Side-chain swaps in a minibinder against a Nocardia cupin protein

The target was a cupin domain-containing protein from Nocardia, with this sequence: MGRRAFILRQTIIEPGGSSGWHYHDGTLFVLVARGTLDHPGADCAPVTYRRWRVFREPSGPRYPHVARNIGTEPVLLCVLYVTPVGSPLSRSVPPPK

The starting design was this 80-residue minibinder: DEEDSEYFKLIKKALKKAYKLFKDNKSKFYIVIELDEDGDVIVRIVDDKTGEVLAKKKIPANFDEEVVDKAFRLFDKAIQ

In silico complex, binder last:
Amino acid sequence: MGRRAFILRQTIIEPGGSSGWHYHDGTLFVLVARGTLDHPGADCAPVTYRRWRVFREPSGPRYPHVARNIGTEPVLLCVLYVTPVGSPLSRSVPPPK
Amino acid sequence: DEEDSEYFKLIKKALKKAYKLFKDNKSKFYIVIELDEDGDVIVRIVDDKTGEVLAKKKIPANFDEEVVDKAFRLFDKAIQ
């Protein structure tokens, strides 16, 4: 088993912005600190998280997701990554279909 | 569910604390915390756009919150 890195990162998504579809090599914990996050996962079901929600993102290529801002104010995310040392923050994938 | 667990509550508290630290920062940096092979804690401040390591500090291993607090202080100095 490889070593883990703990990464604290703040991300801002401007109105109309998107992370693009991706997955992570590790588990993430995400706090929505501002705005409302549009966050569908692999099943493409609508998922939104309002301010002060904390949620977990599972690791692996079976859990692609996208973070989008379909509202009118910036979305601010505070993220804790628990990820293998040396892994990139994310890996881009095409949308599920 | 897992969102109601004691573990998850601690994560939520830590993330709210991190938010206070990042508050006026526009995500120019992020903090990487890891253990080296000797068990010492390595803290890096990384440029979010370029991936460049902007600051690095090795901390003798004390587990738990003291390490986290030191990482947050390093981050705060870096985003000045």
């Amino acid at each position: 088993m490889g070593r883990r890195a703990f990464i604290l990162r703040q991300t801002i998504i401007e109105p109309g912005g998107s992370s693009g579809w991706h997955y992570h090599d590790g588990t993430l914990f995400v706090l929505v600190a501002r705005g409302t996050l549009d966050h569908p996962g692999a099943d493409c079901a609508p998922v939104t998280y309002r301010r002060w929600r904390v949620f977990r993102e599972p690791s692996g290529p079976r859990y692609p997701h996208v973070a989008r801002n379909i509202g009118t104010e910036p979305v601010l995310l505070c993220v804790l990554y628990v990820t293998p040392v040396g892994s990139p923050l994310s890996r881009s994938v095409p949308p599920p279909k | 569910d897992e969102e109601d667990s004691e573990y998850f509550k601690l994560i939520k508290k830590a993330l709210k604390k991190a938010y206070k630290l990042f508050k006026d920062n526009k995500s120019k940096f992020y903090i990487v915390i890891e253990l080296d092979e000797d068990g010492d804690v390595i803290v890096r401040i990384v440029d979010d756009k370029t991936g460049e390591v902007l600051a690095k500090k090795k901390i003798p291993a004390n587990f738990d919150e003291e390490v986290v607090d030191k990482a947050f202080r390093l981050f705060d100095k870096a985003i000045q």

All structures and binding outcomes here were computed rather than measured.

The first candidate combined Y30E, I33P and E37R, and its predicted binding was greatly diminished. In the starting design, the binder's first strand paired with a target strand: I33 made a backbone hydrogen bond to target F6, and Y30 lay against target I7, R9 and L89. Loop residue E37 only grazed target R3. The variant could not be placed reliably on the target. Proline lacks an amide hydrogen and fits poorly in a paired strand, making it the likeliest culprit, though losing the tyrosine ring may also have mattered.

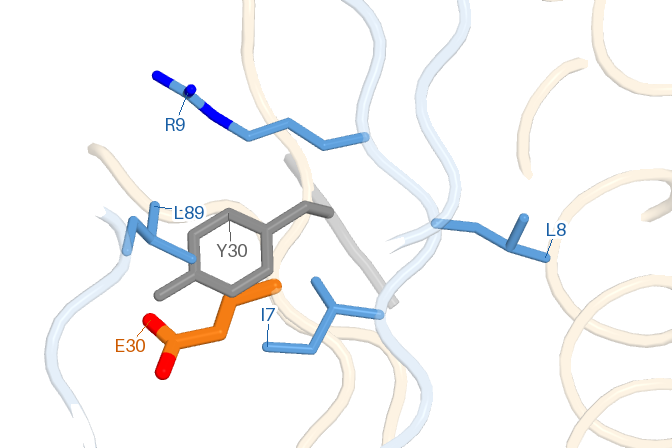
Y30E near target I7, L8, R9 and L89, with the variant overlaid on the earlier pose, the old side chain gray, the new one orange and target residues blue. Throughout, dashed lines are the polar contacts of just the one model drawn; a bond that most other predictions lack is treated as absent in the text.

K26G with V41A helped predicted binding. Binder K26, in a loop, had no persistent target contact, and the glycine only brushed target Q10. Position 41, on the binder's second strand, made no lasting contact either way. The contacts did not explain the gain, but this became the best design so far.

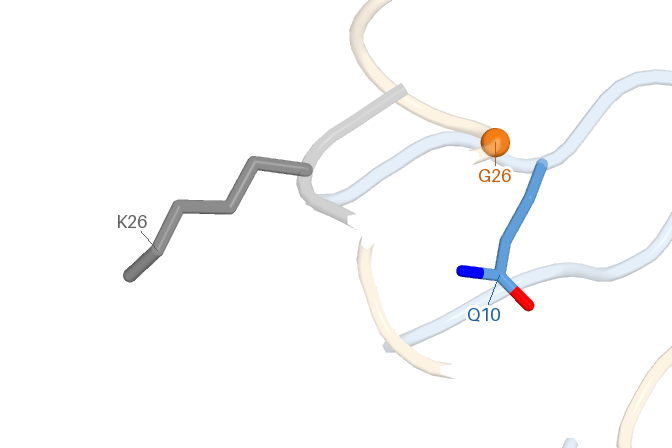
K26G beside target Q10, with the old binder overlaid on the new pose.

The predicted affinity of the E2D, I33R and V68A candidate came out behind the best design so far. Shortening binder loop residue E2 removed its salt bridge to target R56. Arginine at 33 kept the backbone bond to target F6, and position 68, in the second helix, stayed off the interface. Binder D36 gained a backbone hydrogen bond to target R3, but the lost salt bridge or the charge at a formerly hydrophobic strand position may have outweighed it.

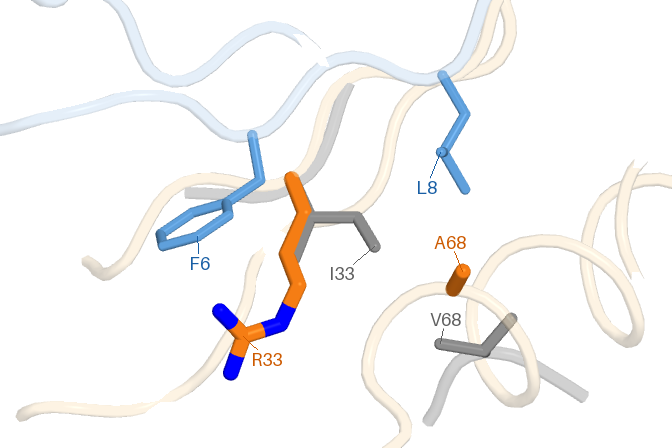
I33R and V68A, shown with target F6 and L8.

With G26K, V32T and I33P, the binder was expected to hold the target far more weakly. Beforehand, G26 had brushed target Q10, V32 had rested on target I7, and I33 had paired with target F6. Afterwards no dependable binding arrangement emerged. Both candidates with proline at 33 behaved this way, which pointed to disrupted strand pairing, although proline was never tried alone.

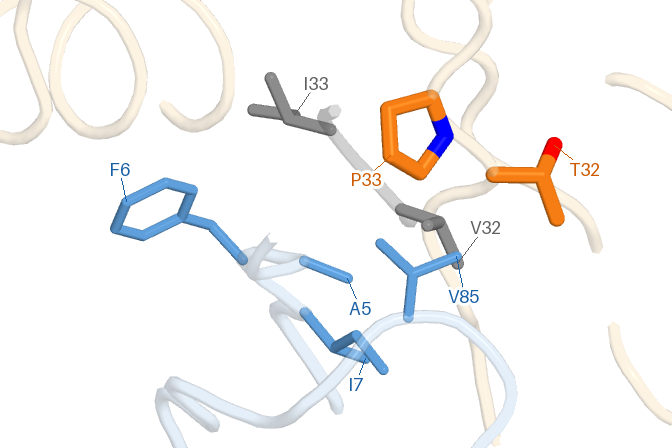
I33P and V32T near target A5, F6, I7 and V85, with the variant overlaid on the earlier pose.

F8W and L15F together destabilized the modelled complex. Both sat on the binder's first helix, facing a hydrophobic stretch of target sheet. Tryptophan at 8 kept target F29 and V54 but not F55. L15 had nestled among target F29, L31, C78, V79 and L80, and phenylalanine also reached target L8, V30 and V54. Binder S27 gained a hydrogen bond to target Q10, but binder E2 and E3 lost their salt bridges to target R56 and R53, and binder K12 left target V54. The larger rings may have shifted the helix, touching more of the target while fitting it less well.

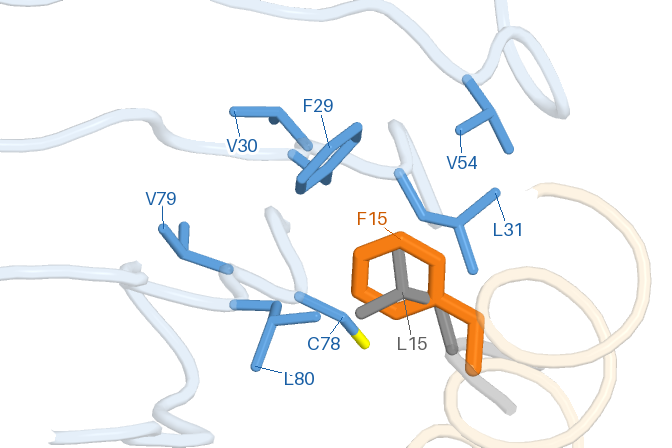
L15F among target F29, V30, L31, V54, C78, V79 and L80.

The F8D and E34G swaps compromised predicted affinity. Binder F8 had covered target F29, V54 and F55, while E34, on the first strand, had leaned on target A5 and V85. Neither replacement held a contact. The binder's E2 and E3 salt bridges also went, as did the contact between its Y7 and target F29. A short, charged aspartate suits such a greasy patch poorly, and glycine can loosen a strand, so either could have contributed.

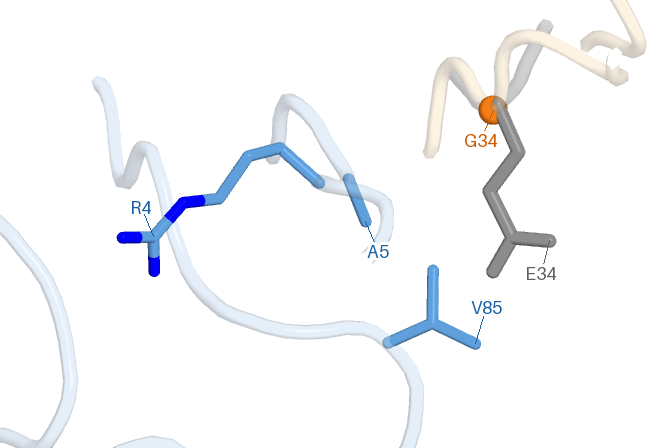
E34G beside target R4, A5 and V85.

Next came S27G, F29Y and L35V, which enhanced predicted binding. Binder loop residue S27 had skimmed target Q10 and I12, and glycine skimmed only Q10. On the first strand, the binder's own position 29 stayed out of contact, while position 35 traded a backbone hydrogen bond to target R3 for light contact with R3 and R4. Valine's preference for strands may have helped, but the contacts offered no clear reason. All three swaps were carried forward.

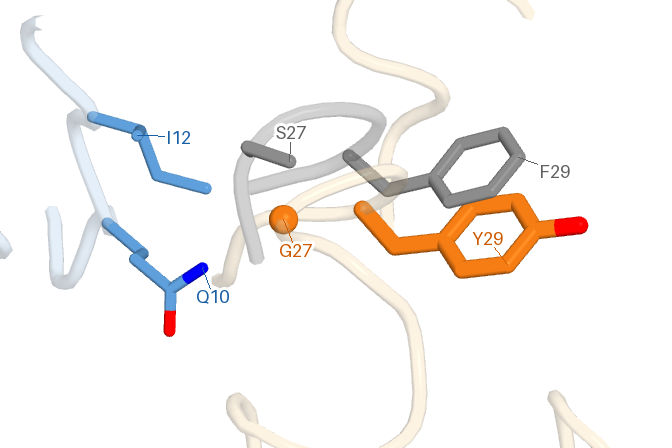
S27G and F29Y, shown with target Q10 and I12.

The E37D swap was neutral for predicted binding. Neither acid engaged the target from this binder loop, so chain length apparently mattered little, and E37 stayed.

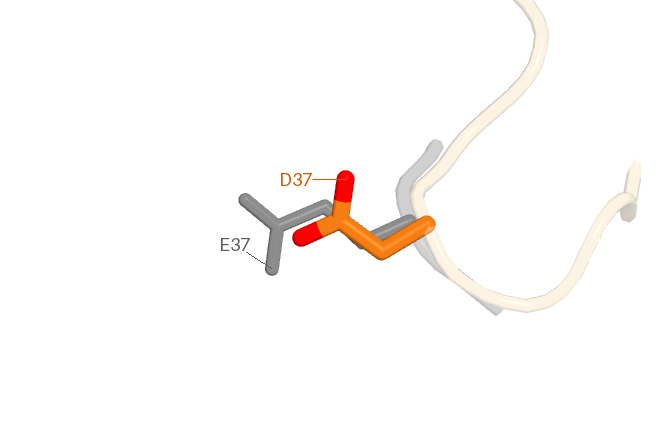
E37D, with no target residue near enough to draw.

The computed affinity of the I33G and F63A candidate came out about even with the best design so far. Glycine preserved the backbone bond to target F6, while alanine gave up the packing of binder loop residue F63 against that same ring. Binder A18 and I31 picked up target L8, and binder E34 formed a salt bridge with target R3, but binder L15, Y30 and E34 lost target L80, I7 and A5, respectively. Gains and losses may have cancelled, and the pairing at 33 evidently needed no side chain. Neither swap was kept.

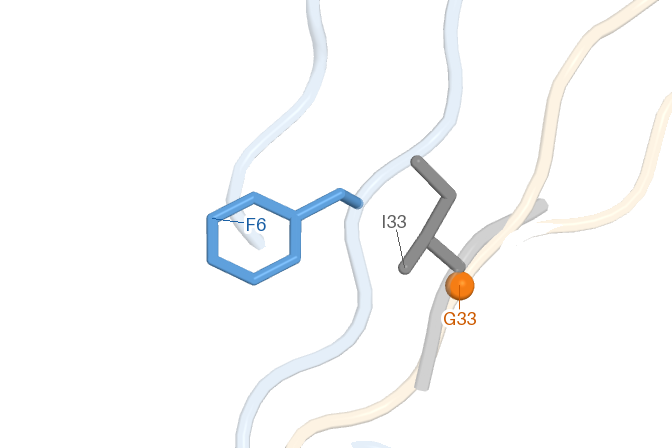
I33G opposite target F6.

The E34V candidate was expected to bind about as tightly as the best design so far. Valine retained the glutamate's contacts with target A5 and V85 and added target R3. The charge at this strand position therefore seemed dispensable, but the swap was not adopted.

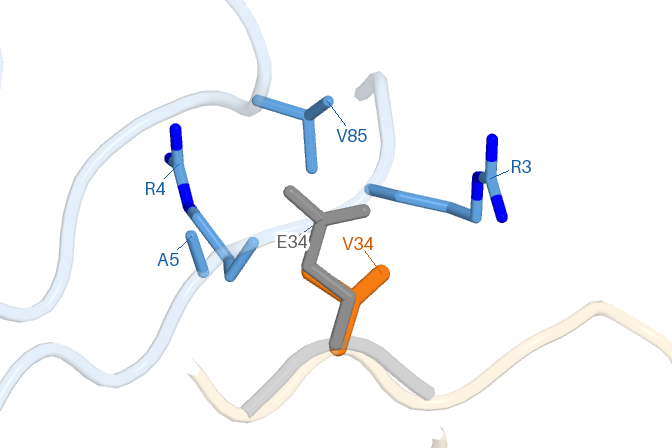
E34V near target R3, R4, A5 and V85.

F22E, K23R and F63V strongly destabilized the predicted complex. F22, late in the binder's first helix, had spread across target L8, R9 and Q10, whereas glutamate reached only Q10. Arginine at 23 lost the lysine's faint touch on that residue, valine at 63 still met target F6, and binder I31 gained target L8. Since alanine at 63 had been tolerated in another combination, replacing the ring at 22 with a charge near a target leucine was the most plausible cause.

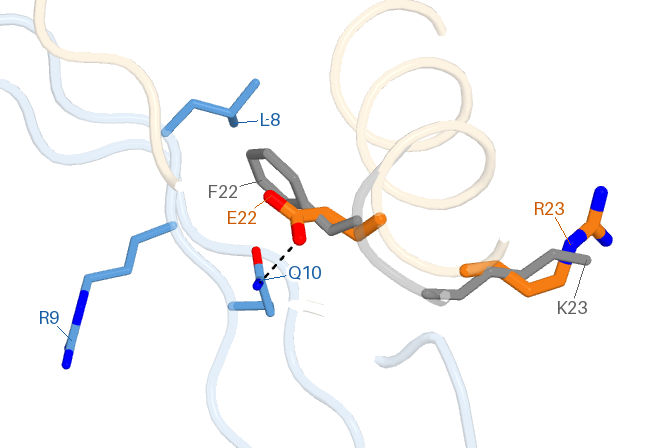
F22E and K23R beside target L8, R9 and Q10.

D40E helped binding in the prediction and was retained. Neither residue at this second-strand position contacted the target, but binder V35 now made a backbone-to-backbone hydrogen bond with target R4 and packed against target F6, and binder D36 settled against target R3. The benefit appeared indirect, through a longer run of strand pairing, though how one extra methylene brought that about was unclear.

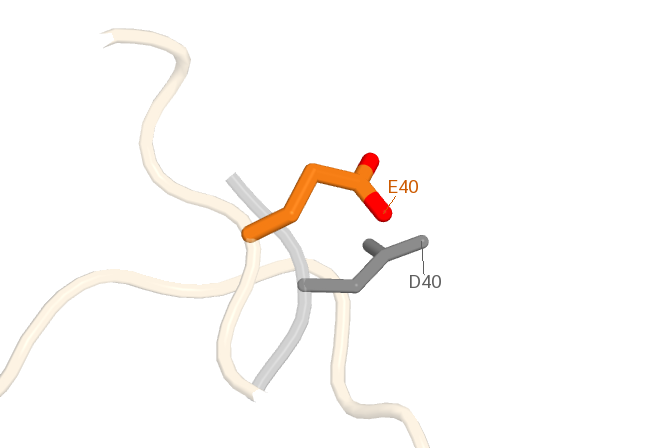
D40E, with no target residue within drawing range.

With G26K and V35L, predicted affinity fell behind the best design so far. Both swaps restored starting residues. Lysine brushed target Q10 as glycine had, and leucine kept valine's backbone bond to target R4 and contact with F6, but binder D36 lost target R3. Glycine may have suited the loop better, or valine the strand; the two effects could not be separated.

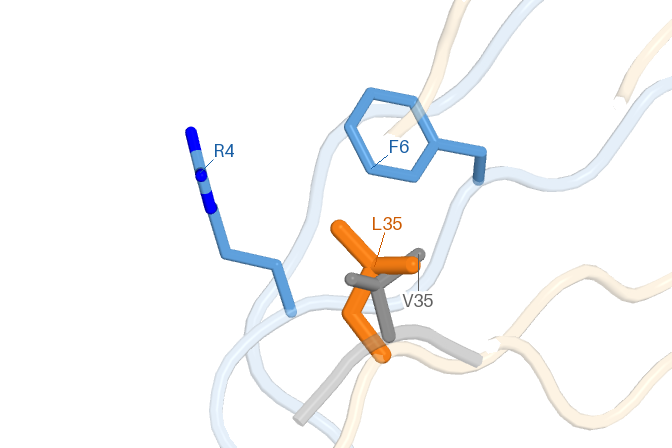
V35L next to target R4 and F6.

The K16F, F72L and I79V candidate was expected to bind more tightly. On the binder's first helix, K16 had scarcely reached target L31, whereas phenylalanine lay against both L31 and W52. On the second helix, leucine at 72 gave up the old ring's contact with target L8, and position 79 remained off the interface. Binder A18 now met target L8. An aromatic ring on that hydrophobic patch was the natural explanation, although it was not tested alone. All three swaps entered the best design so far.

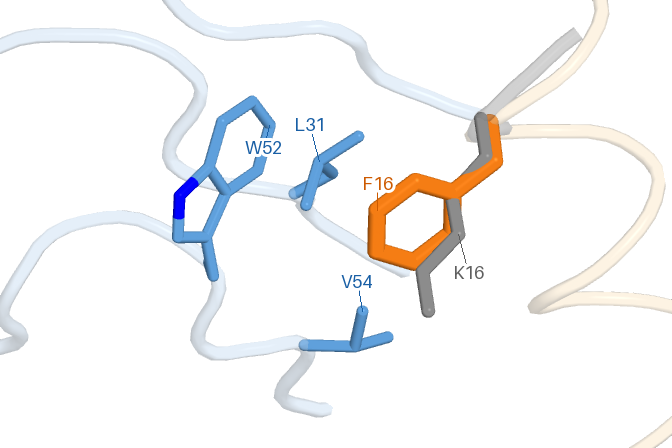
K16F near target L31, W52 and V54.

E34L left the stability of the modelled complex essentially unchanged. Glutamate had rested on target V85, and leucine rested on target A5 instead. As with valine, a hydrophobic side chain here brought no evident advantage, and E34 remained.

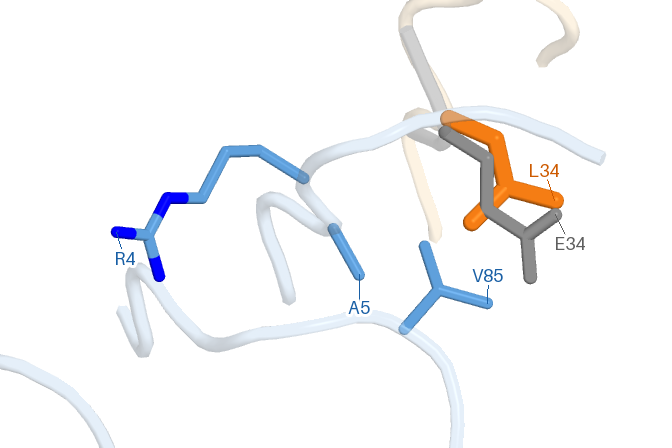
E34L beside target R4, A5 and V85.

The Y7M, F8M and K12I swaps spared predicted affinity. Along the binder's first helix, position 7 lost target F29, position 8 kept F29 but lost target V54, and isoleucine at 12 only grazed V54, where lysine had packed. This end of the helix seemed to tolerate thinner contact, perhaps because methionine is both nonpolar and flexible. The swaps were not carried forward.

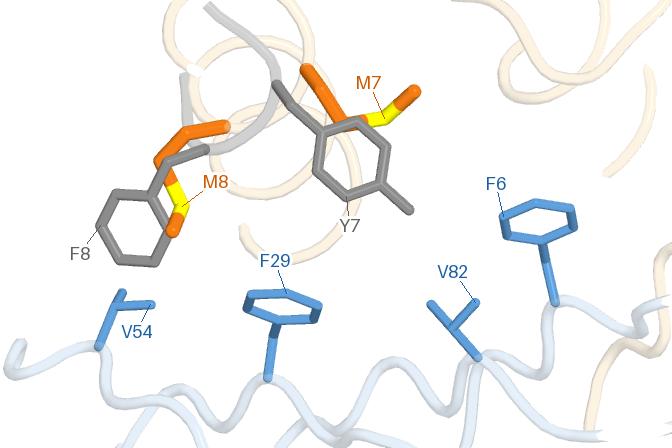
F8M and Y7M, shown with target F6, F29, V54 and V82.

Another candidate combined I31F, I33W and F63I, and predicted binding was sharply diminished. The new rings at binder 31 and 33 kept the backbone bonds to target L8 and F6, respectively, and added side-chain contact with them. Isoleucine at 63 still touched target F6, and binder E34 regained target A5. However, binder L15 lost target L80, and binder Y19 lost target L76. Extra bulk on the strand may have pried the helix away from its seat.

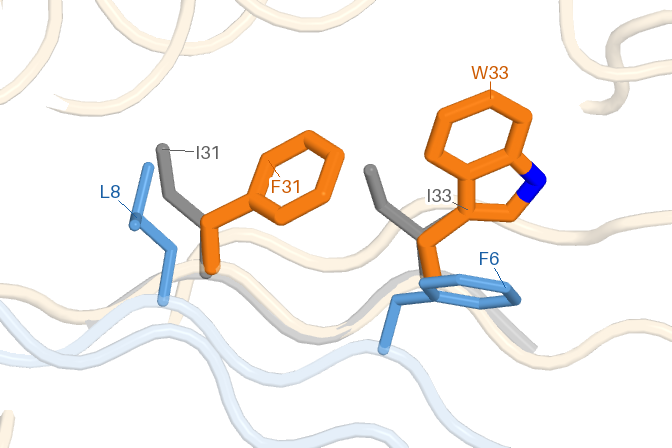
I31F and I33W opposite target F6 and L8.

I11E, F16Q and F63M hurt predicted binding. Glutamate at binder helix position 11 kept the isoleucine's contacts with target F29 and L80, but put a charge against them. Glutamine at 16 lost target W52 and hardly reached L31, while methionine at 63 stayed on target F6. Binder L15 gained target V30 and binder E34 gained target A5, but binder V35 lost target F6. Making the helix's hydrophobic face more polar probably accounted for the decline.

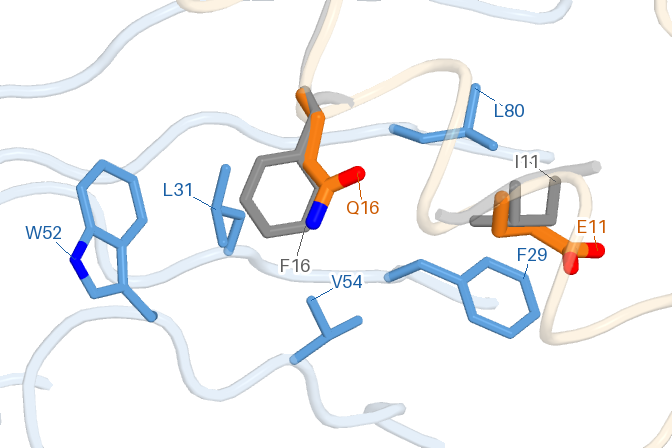
I11E and F16Q near target F29, L31, W52, V54 and L80.

The best design overall carried K16F, K26G, S27G, F29Y, L35V, D40E, V41A, F72L and I79V. It was predicted to bind far better than the starting design, with a confidently modelled interface, and had this sequence: DEEDSEYFKLIKKALFKAYKLFKDNGGKYYIVIEVDEDGEAIVRIVDDKTGEVLAKKKIPANFDEEVVDKALRLFDKAVQ

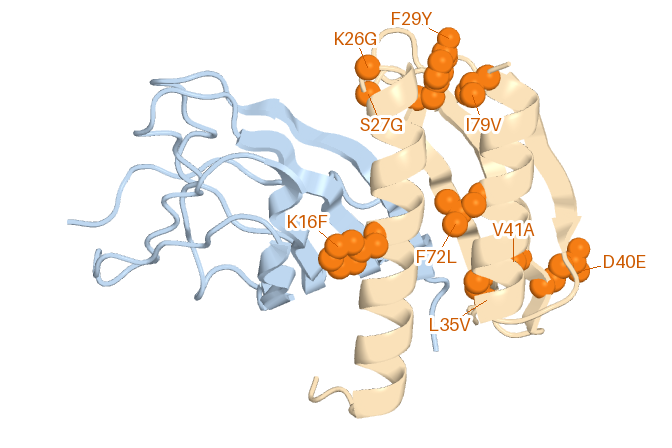
The whole final complex, with the target pale blue, the binder pale orange and side chains that differ from the start as orange spheres.

The predictions favored a binder that met this target with both a strand and a helix. Binder positions 31, 33 and 35 paired through their backbones with target L8, F6 and R4, and branched isoleucine or valine suited them. Alongside, binder Y30 and V32 covered target I7, binder D48 formed a salt bridge with target R9, and binder F63 lay on target F6. The helix did best with a hydrophobic face: aliphatic I11 and L15 on target F29 and L80, aromatic F16 and Y19 around target L31 and W52, and aromatic F22 across target L8 to Q10. Binder positions 7, 8, 12 and 34 accepted some nonpolar alternatives without gain. Glycines at 26 and 27 came with improved designs, and glutamate at 40 helped without touching the target.

The predictions disfavored candidates with proline or arginine at binder position 33, large rings at 31 and 33, enlarged side chains at 8 and 15, or acids at 8, 11 or 22. Those warnings all came from combined swaps, but together they suggested preserving the strand pairing and keeping the helix face nonpolar without overfilling it.